The starting design is a 72-residue helical minibinder, modelled against an Hsp20 family protein from an Acidobacteriota bacterium.

Target sequence: MHAQPALEKKSATKPLFVEAEKIFDQMKEFSQSIAQRAYELFDTRGRELGHELEDWFRAEFELMRWVPIALKEADGKLVVRAEVPGFNASDIKISVEPNQLTISGQKVVKPEERKEEQDEKRFFSEFRANQFCRTLTLPATVDTTAKTEAALKDGVLELTLTKAPASEPVSVLVKTG

Starting design: NRFYMRESFPFNFMKVILRKLEKEGLSSSEEVKKLRYEFKKLERAIESGEESDEELERRLYELFPAFLKFLQ

The predicted pose of the binder on its target:
Amino acid sequence: MHAQPALEKKSATKPLFVEAEKIFDQMKEFSQSIAQRAYELFDTRGRELGHELEDWFRAEFELMRWVPIALKEADGKLVVRAEVPGFNASDIKISVEPNQLTISGQKVVKPEERKEEQDEKRFFSEFRANQFCRTLTLPATVDTTAKTEAALKDGVLELTLTKAPASEPVSVLVKTG
Amino acid sequence: NRFYMRESFPFNFMKVILRKLEKEGLSSSEEVKKLRYEFKKLERAIESGEESDEELERRLYELFPAFLKFLQ
């Protein structure tokens, strides 16, 4: 039996690194989905006023994944671990800025998960959040020109960020100030 | 408890919006300056731990709606 040789093309086992604008676009989509769900909850309640924040919070809880994050500093690097079970690498976007890391993910709702159009009023009551976004202020400035290592294994995303060199005070003259 | 507020969608969304407005050069408007100030106050309050988690959560969800208009 021929073991399939490892394909030389880099497998899409790693998340997509994007500019921050793409994260904003995705968060705009998240906001719209939360608002739509909150309106459905309001409507189901019989349109009783006074519960607008409660409906938003419930919708957010239904749609947004809680993503625990741990950050460690080691050997001139920042290592970030995020628990994202159920997400594939292709679902995840990462934006690295010198002092800010943003990760987001969205799973495409599959047709079988929206099965039974005649029963459109409700999905199964244990909805699983299919979206997340976390924005971290980094404890140290990172070098965005350095390669950021990303691995997704067993539902854990691990990022290794390279800290920026300390600014060199030599040879650069500050203008008057 | 206060860590979960920094995990919440409202907190992360406001942070992303403020960053985007800065990059687009739109952060000089009085409205955006006020929102950035209020967000920074809330962020510091969450970090300080001097207020109850319940009060901080309520403040978070009260501030968040003002940011939704920037999606239009």

Binder helix 2 lies between a helix and a set of strands on the target. Its F9 sits among target M27, F30, S31, I34, E60 and M64, while F13, V16 and K20 cover target F24 and M27. Binder N12 and K15 hydrogen-bond to target T135 and T137, and R19 and K23 form salt bridges with target E97. From helix 1, binder E7 reaches target W66 and R134. Helix 4 rests Y61 and F64 against target W56, and L71 against target F24 and K28.

None of these binders has been made or assayed, and all structures and binding effects are computed predictions. Each variant is compared with the working design, the best one up to that point.

Swapping in R19E gives a binder that is predicted to be weaker. The original arginine pairs with target E97, and a glutamate would put one negative charge beside another. Repulsion is a reasonable inference, but the variant cannot be placed on the target reliably, so its contacts are unknown. R19 stays.

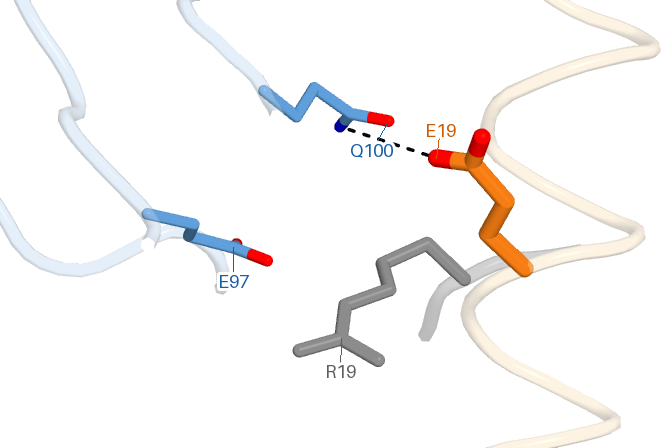
R19E is shown near target E97 and Q100, with the old side chain in gray, the new one in orange and target residues in blue. Dashes in these pictures mark polar contacts in a single prediction; only those that persist from model to model count as bonds in the text.

With K15Y installed, the model gives an equivalent binder. The lysine on helix 2 lies against target T135 and hydrogen-bonds to T137. Tyrosine keeps the first contact and loses the second, while binder R19 gains a hydrogen bond to target Q100. An aromatic ring seems able to stand in for the lysine's long carbon chain, but brings no net gain and is not adopted.

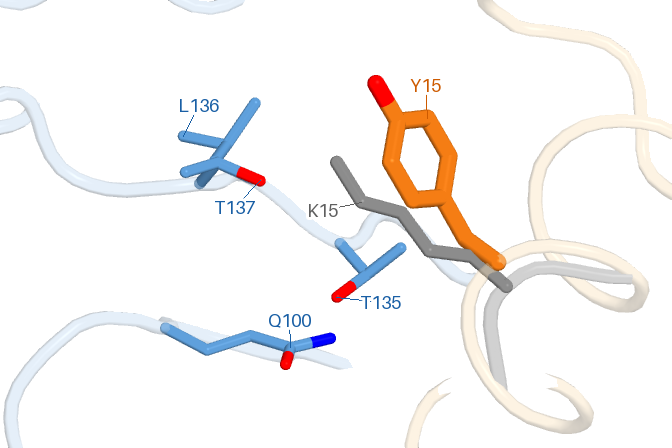
K15Y is shown with target Q100, T135, L136 and T137.

Relative to the working design, E7Q greatly raises predicted affinity. The glutamate contacts target W66 and forms a salt bridge with R134. Glutamine gives up the salt bridge, stays against W66, and reaches V67, hydrogen-bonding to its backbone. Binder F3 also meets target P68, and N12 and K15 each add a hydrogen bond with target T135. A neutral side chain probably costs less to bury here than a charged one, and an amide can donate a hydrogen bond where a carboxylate cannot. E7Q enters the working design.

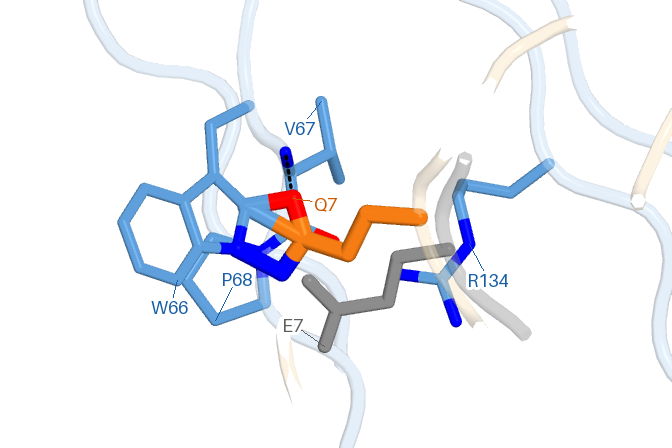
E7Q is shown with target W66, V67, P68 and R134.

Introducing N12Q leaves a much weaker binder in the prediction. The asparagine lies against target R134 and bonds to T135 through both its side chain and its backbone. Glutamine still bonds to T135, but the link from the binder's backbone disappears, as do the contacts of binder F3, Q7 and F9 with target P68, V67 and C133. New contacts from F9 to target W56 and from I17 to target F24 do not compensate. The extra methylene may shift the helix against the strand, and the replacement is dropped.

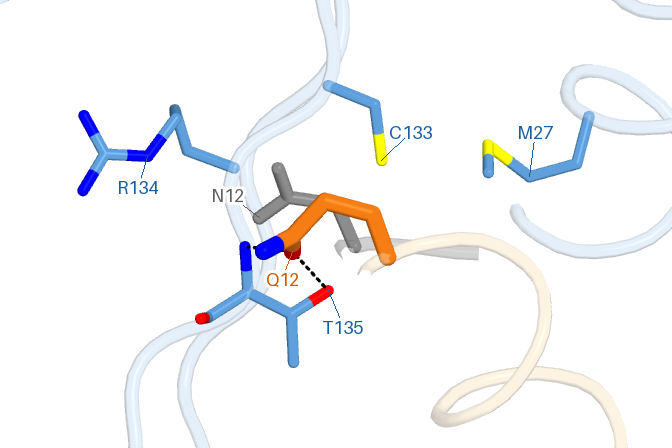
N12Q is shown with target M27, C133, R134 and T135.

The variant carrying R19I is expected to be an inferior binder. Arginine contacts target E97 and Q100, whereas isoleucine touches only Q100 and cannot form the salt bridge. Binder I17 gains contact with target F24, but helix 1 loses its contacts with target V67 and P68. Together with R19E, this suggests that the position needs a positive charge within reach of E97, so the arginine is retained.

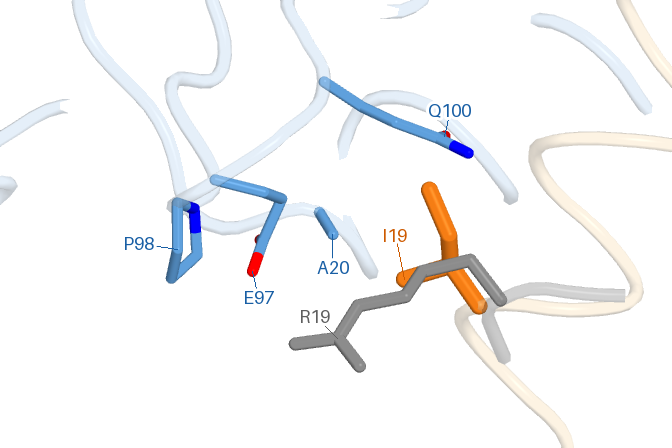
R19I is shown with target A20, E97, P98 and Q100.

K20R keeps computed affinity at about the level of the working design. Both side chains lie against target F24 from helix 2, and arginine adds a salt bridge to target E21. Exposed ion pairs compete with water and often contribute little, which may be the case here. The lysine remains.

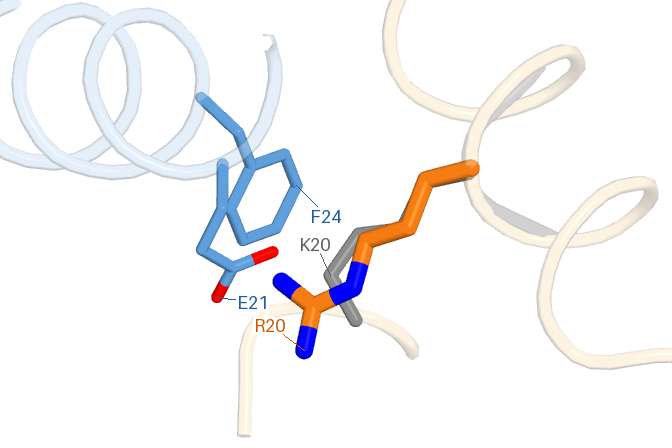
K20R is shown with target E21 and F24.

Swapping in F9Y is predicted to weaken binding sharply. Phenylalanine occupies the largely nonpolar pocket around target M27, F30 and I34. Tyrosine enters the same pocket and hydrogen-bonds to target S31 and the backbone of M27, but no longer touches C133. Binder N12 also loses its backbone bond to target T135, and F3 and F13 lose contact with target P68 and F24. Making room for the hydroxyl appears to disturb the surrounding fit by more than the new bonds repay. F9 is kept.

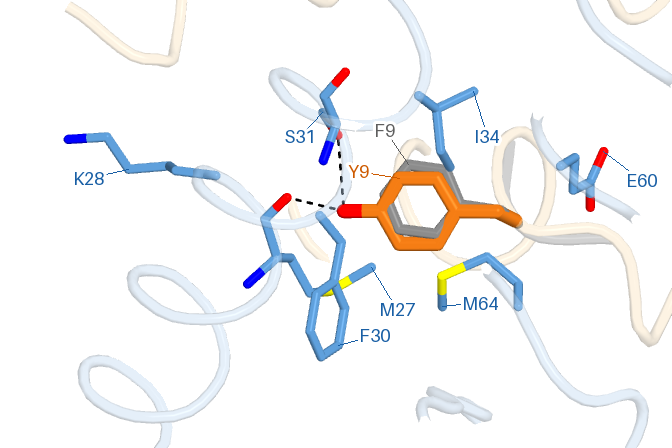
F9Y is shown with target M27, K28, F30, S31, I34, E60 and M64.

With I17K in place, the modelled binder is far inferior. The isoleucine on helix 2 only grazes target F24, and lysine makes fuller contact with it. Binder K15 gains contact with target T137, yet N12 and K15 each lose a hydrogen bond with target T135, and F13 leaves target K28. Isoleucine may matter mainly for the binder's own hydrophobic packing, where a charge would be poorly tolerated, although the interface contacts cannot establish this. The replacement is discarded.

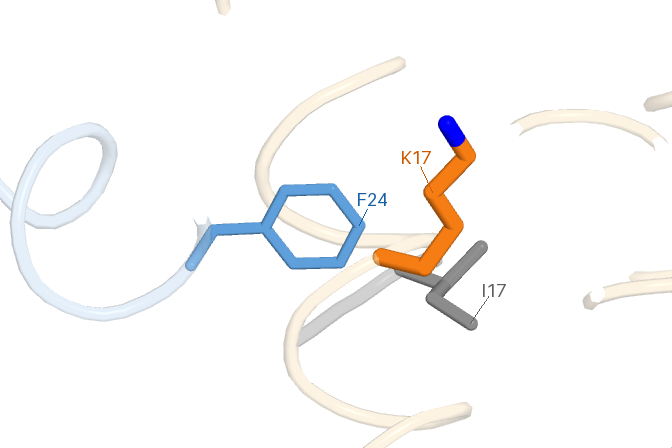
I17K is shown with target F24.

Against the working design, Q7T leaves predicted affinity essentially unchanged. The shorter threonine gives up glutamine's contacts with target W66 and V67, including the bond to the V67 backbone, and rests against R134 instead. That bond is therefore unlikely to be the whole reason for the earlier gain from E7Q. What glutamine and threonine share is a polar side chain without a negative charge. Q7 stays.

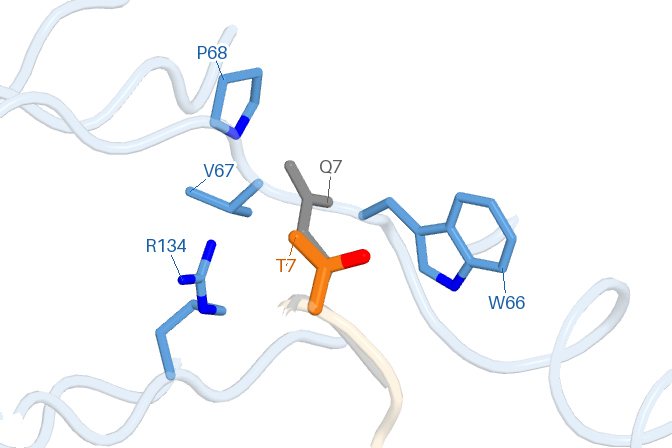
Q7T is shown with target W66, V67, P68 and R134.

Introducing K15S produces a much weaker binder in the model. Lysine covers target T135 and hydrogen-bonds to its backbone and to T137, while serine scarcely reaches T135 or Q100. Binder N12 loses its backbone bond to T135, and F9 and F13 lose contact with target C133 and F24. Since tyrosine is tolerated here, the likely requirement is enough size to cover T135, with charge less important. K15 is retained.

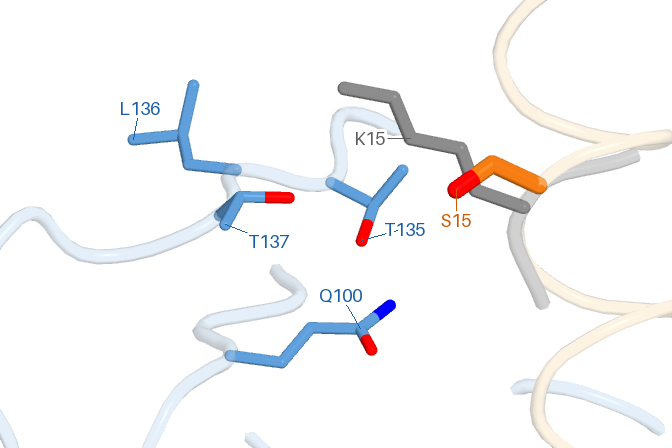
K15S is shown with target Q100, T135, L136 and T137.

With E57K installed, the binder is predicted to be superior. This helix 4 position lies against target F57 both before and after, and the only other difference is the loss of a hydrogen bond from the backbone of binder L71 to target K28. The contacts do not explain the gain. One possibility is that a positive charge better suits a target helix carrying E52 and E60. The working design now holds E7Q/E57K.

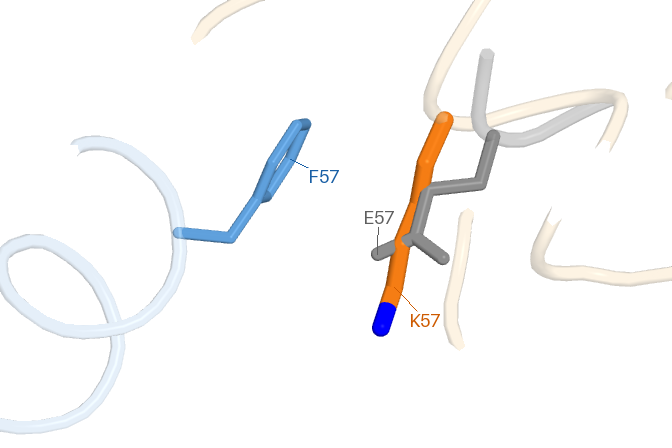
E57K is shown with target F57.

On this new baseline, N12Q again lowers predicted affinity by a wide margin. Glutamine stays against target R134 and bonds to the backbone of C133 and T135, but lacks the bond that asparagine makes to T135 from its own backbone. Binder K57 gains contact with target L53, while Q7 loses its hold on target V67. The repeated pattern suggests that side-chain length sets the fit against this strand. N12 stays.

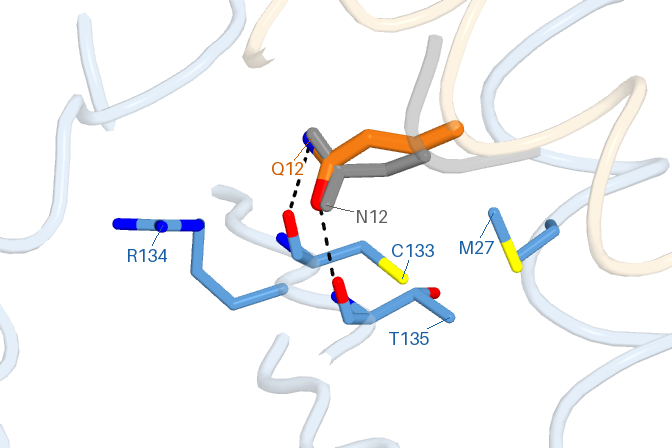
N12Q is shown with target M27, C133, R134 and T135.

Swapping K20R into the same working design is expected to leave binding much as it is. This time the lysine forms the salt bridge with target E21 and the arginine does not, while both lie against F24. The ion pair comes and goes with little apparent consequence, and the replacement is not carried forward.

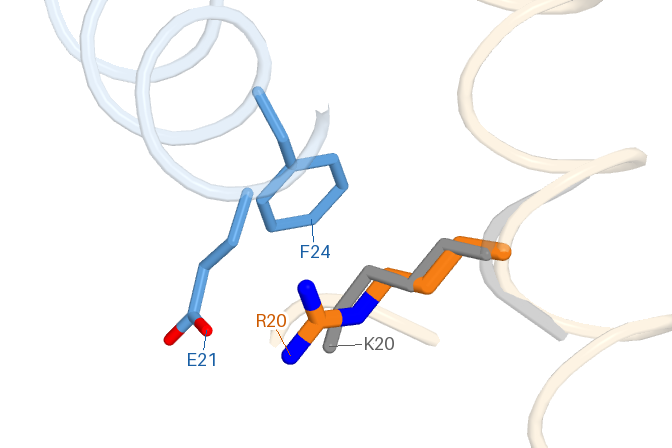
K20R is shown with target E21 and F24.

The variant with F3E/N12Q/K20R is modelled as a far inferior binder. F3 on helix 1 has no consistent target contact in the working design, and glutamate there only brushes target R134. R20 keeps the lysine's contacts with target E21 and F24. Q12 retains just a bond to the T135 backbone, and binder K15 and R19 lose packing against target T135 and E97. N12Q alone causes a large predicted loss and could account for this one, while the effect of F3E is unresolved. None of the three is kept.

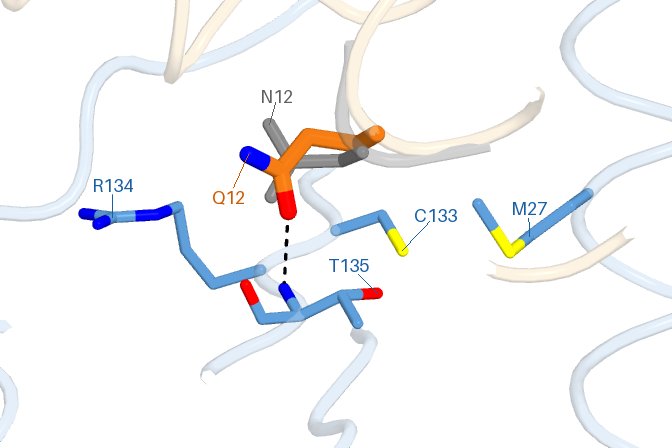
N12Q, one of the three replacements, is shown with target M27, C133, R134 and T135.

Compared with the working design, R6M/Q7T/E43K strongly lowers computed affinity. Binder R6 and E43, the latter on helix 3, make only glancing contact with target R134 and T137 respectively, and their replacements make no lasting contact. T7 still bonds to target W66 and touches R134, but loses glutamine's hydrogen bonds to R134 and the V67 backbone. Q7T alone was neutral before E57K was added, which points to the other two replacements or to the combination, though the cause cannot be isolated. The set is dropped.

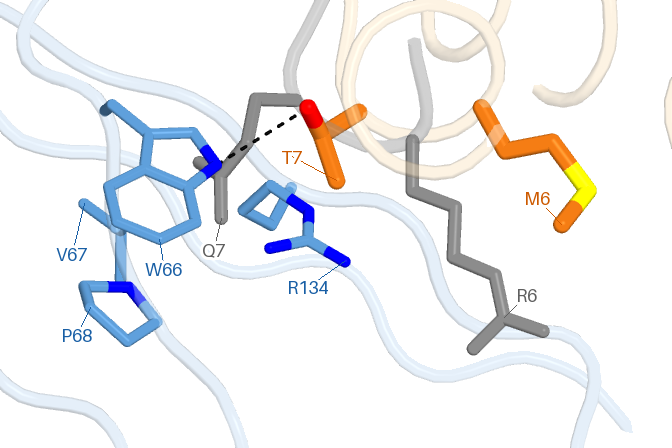
Q7T and R6M are shown with target W66, V67, P68 and R134.

Swapping in K20R/K23R/P65G yields a binder predicted to be stronger. R20 preserves the contacts with target E21 and F24. K23 pairs only with target E97, whereas R23 spans both E21 and E97, as arginine's broad charged group is well suited to do. Position 65 has no consistent target contact as either residue, though removing proline could change how helix 4 sits. Binder Q7 and Y61 lose packing against target V67 and E52. K20R alone is neutral, and neither K23R nor P65G is tested separately, so the gain belongs to the set. All three enter the working design.

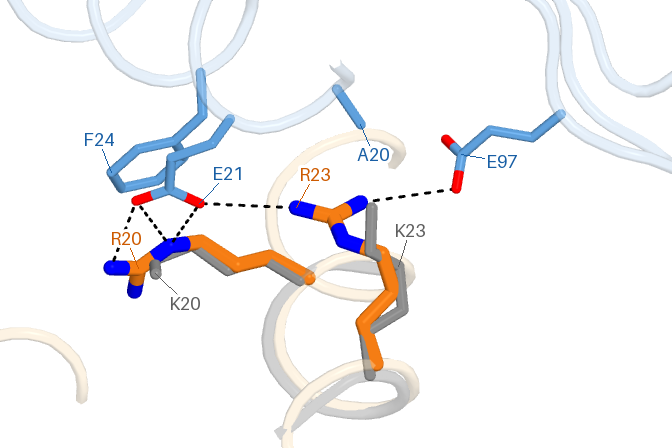
K23R and K20R are shown with target A20, E21, F24 and E97.

With F3V installed, the prediction is for an equivalent binder. Phenylalanine now lies against target W66, and the smaller valine makes only marginal contact. This peripheral packing seems to contribute little, consistent with its coming and going in earlier variants. F3 remains.

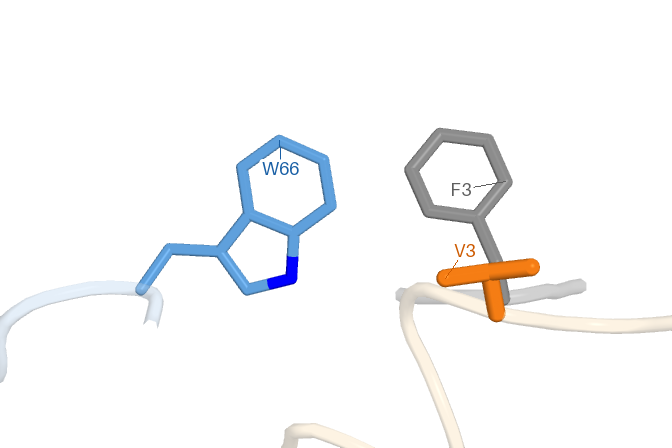
F3V is shown with target W66.

The best design overall carries E7Q/K20R/K23R/E57K/P65G. It is predicted to bind far better than the starting design, and its interface is modelled with confidence.

Final design: NRFYMRQSFPFNFMKVILRRLEREGLSSSEEVKKLRYEFKKLERAIESGEESDEELKRRLYELFGAFLKFLQ

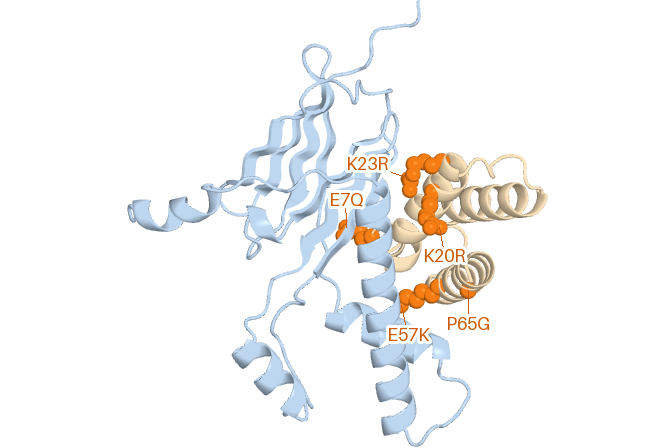
The whole final complex is shown with the target in pale blue, the binder in pale orange and the side chains that differ from the start as orange spheres.

For this target, the predictions favor a nonpolar center held in place by a close fit to the strand around T135. Binder position 9 suits phenylalanine in the pocket of target M27, F30 and I34, and position 12 suits a short asparagine bonded to target T135. Position 15 needs a side chain large enough to cover T135, such as lysine or tyrosine, and position 17 does better as isoleucine than as lysine. Binder F13 and V16 cover target F24 and M27, and Y61 and F64 cover target W56, although these positions are never varied.

Around that center, the predictions favor a neutral polar residue at position 7 near target W66 and R134, arginine at 19 facing target E97, and lysine at 57 beside target F57. Lysine or arginine serves at 20, and arginine at 23 with glycine at 65 is supported only as part of a combined change. They disfavor glutamate at 7 or 57, loss of the positive charge at 19, a hydroxyl on the ring at 9, a longer amide at 12, a small residue at 15 and lysine at 17. An added hydrogen bond or salt bridge is not enough to raise predicted affinity, particularly when it disturbs the fit against T135.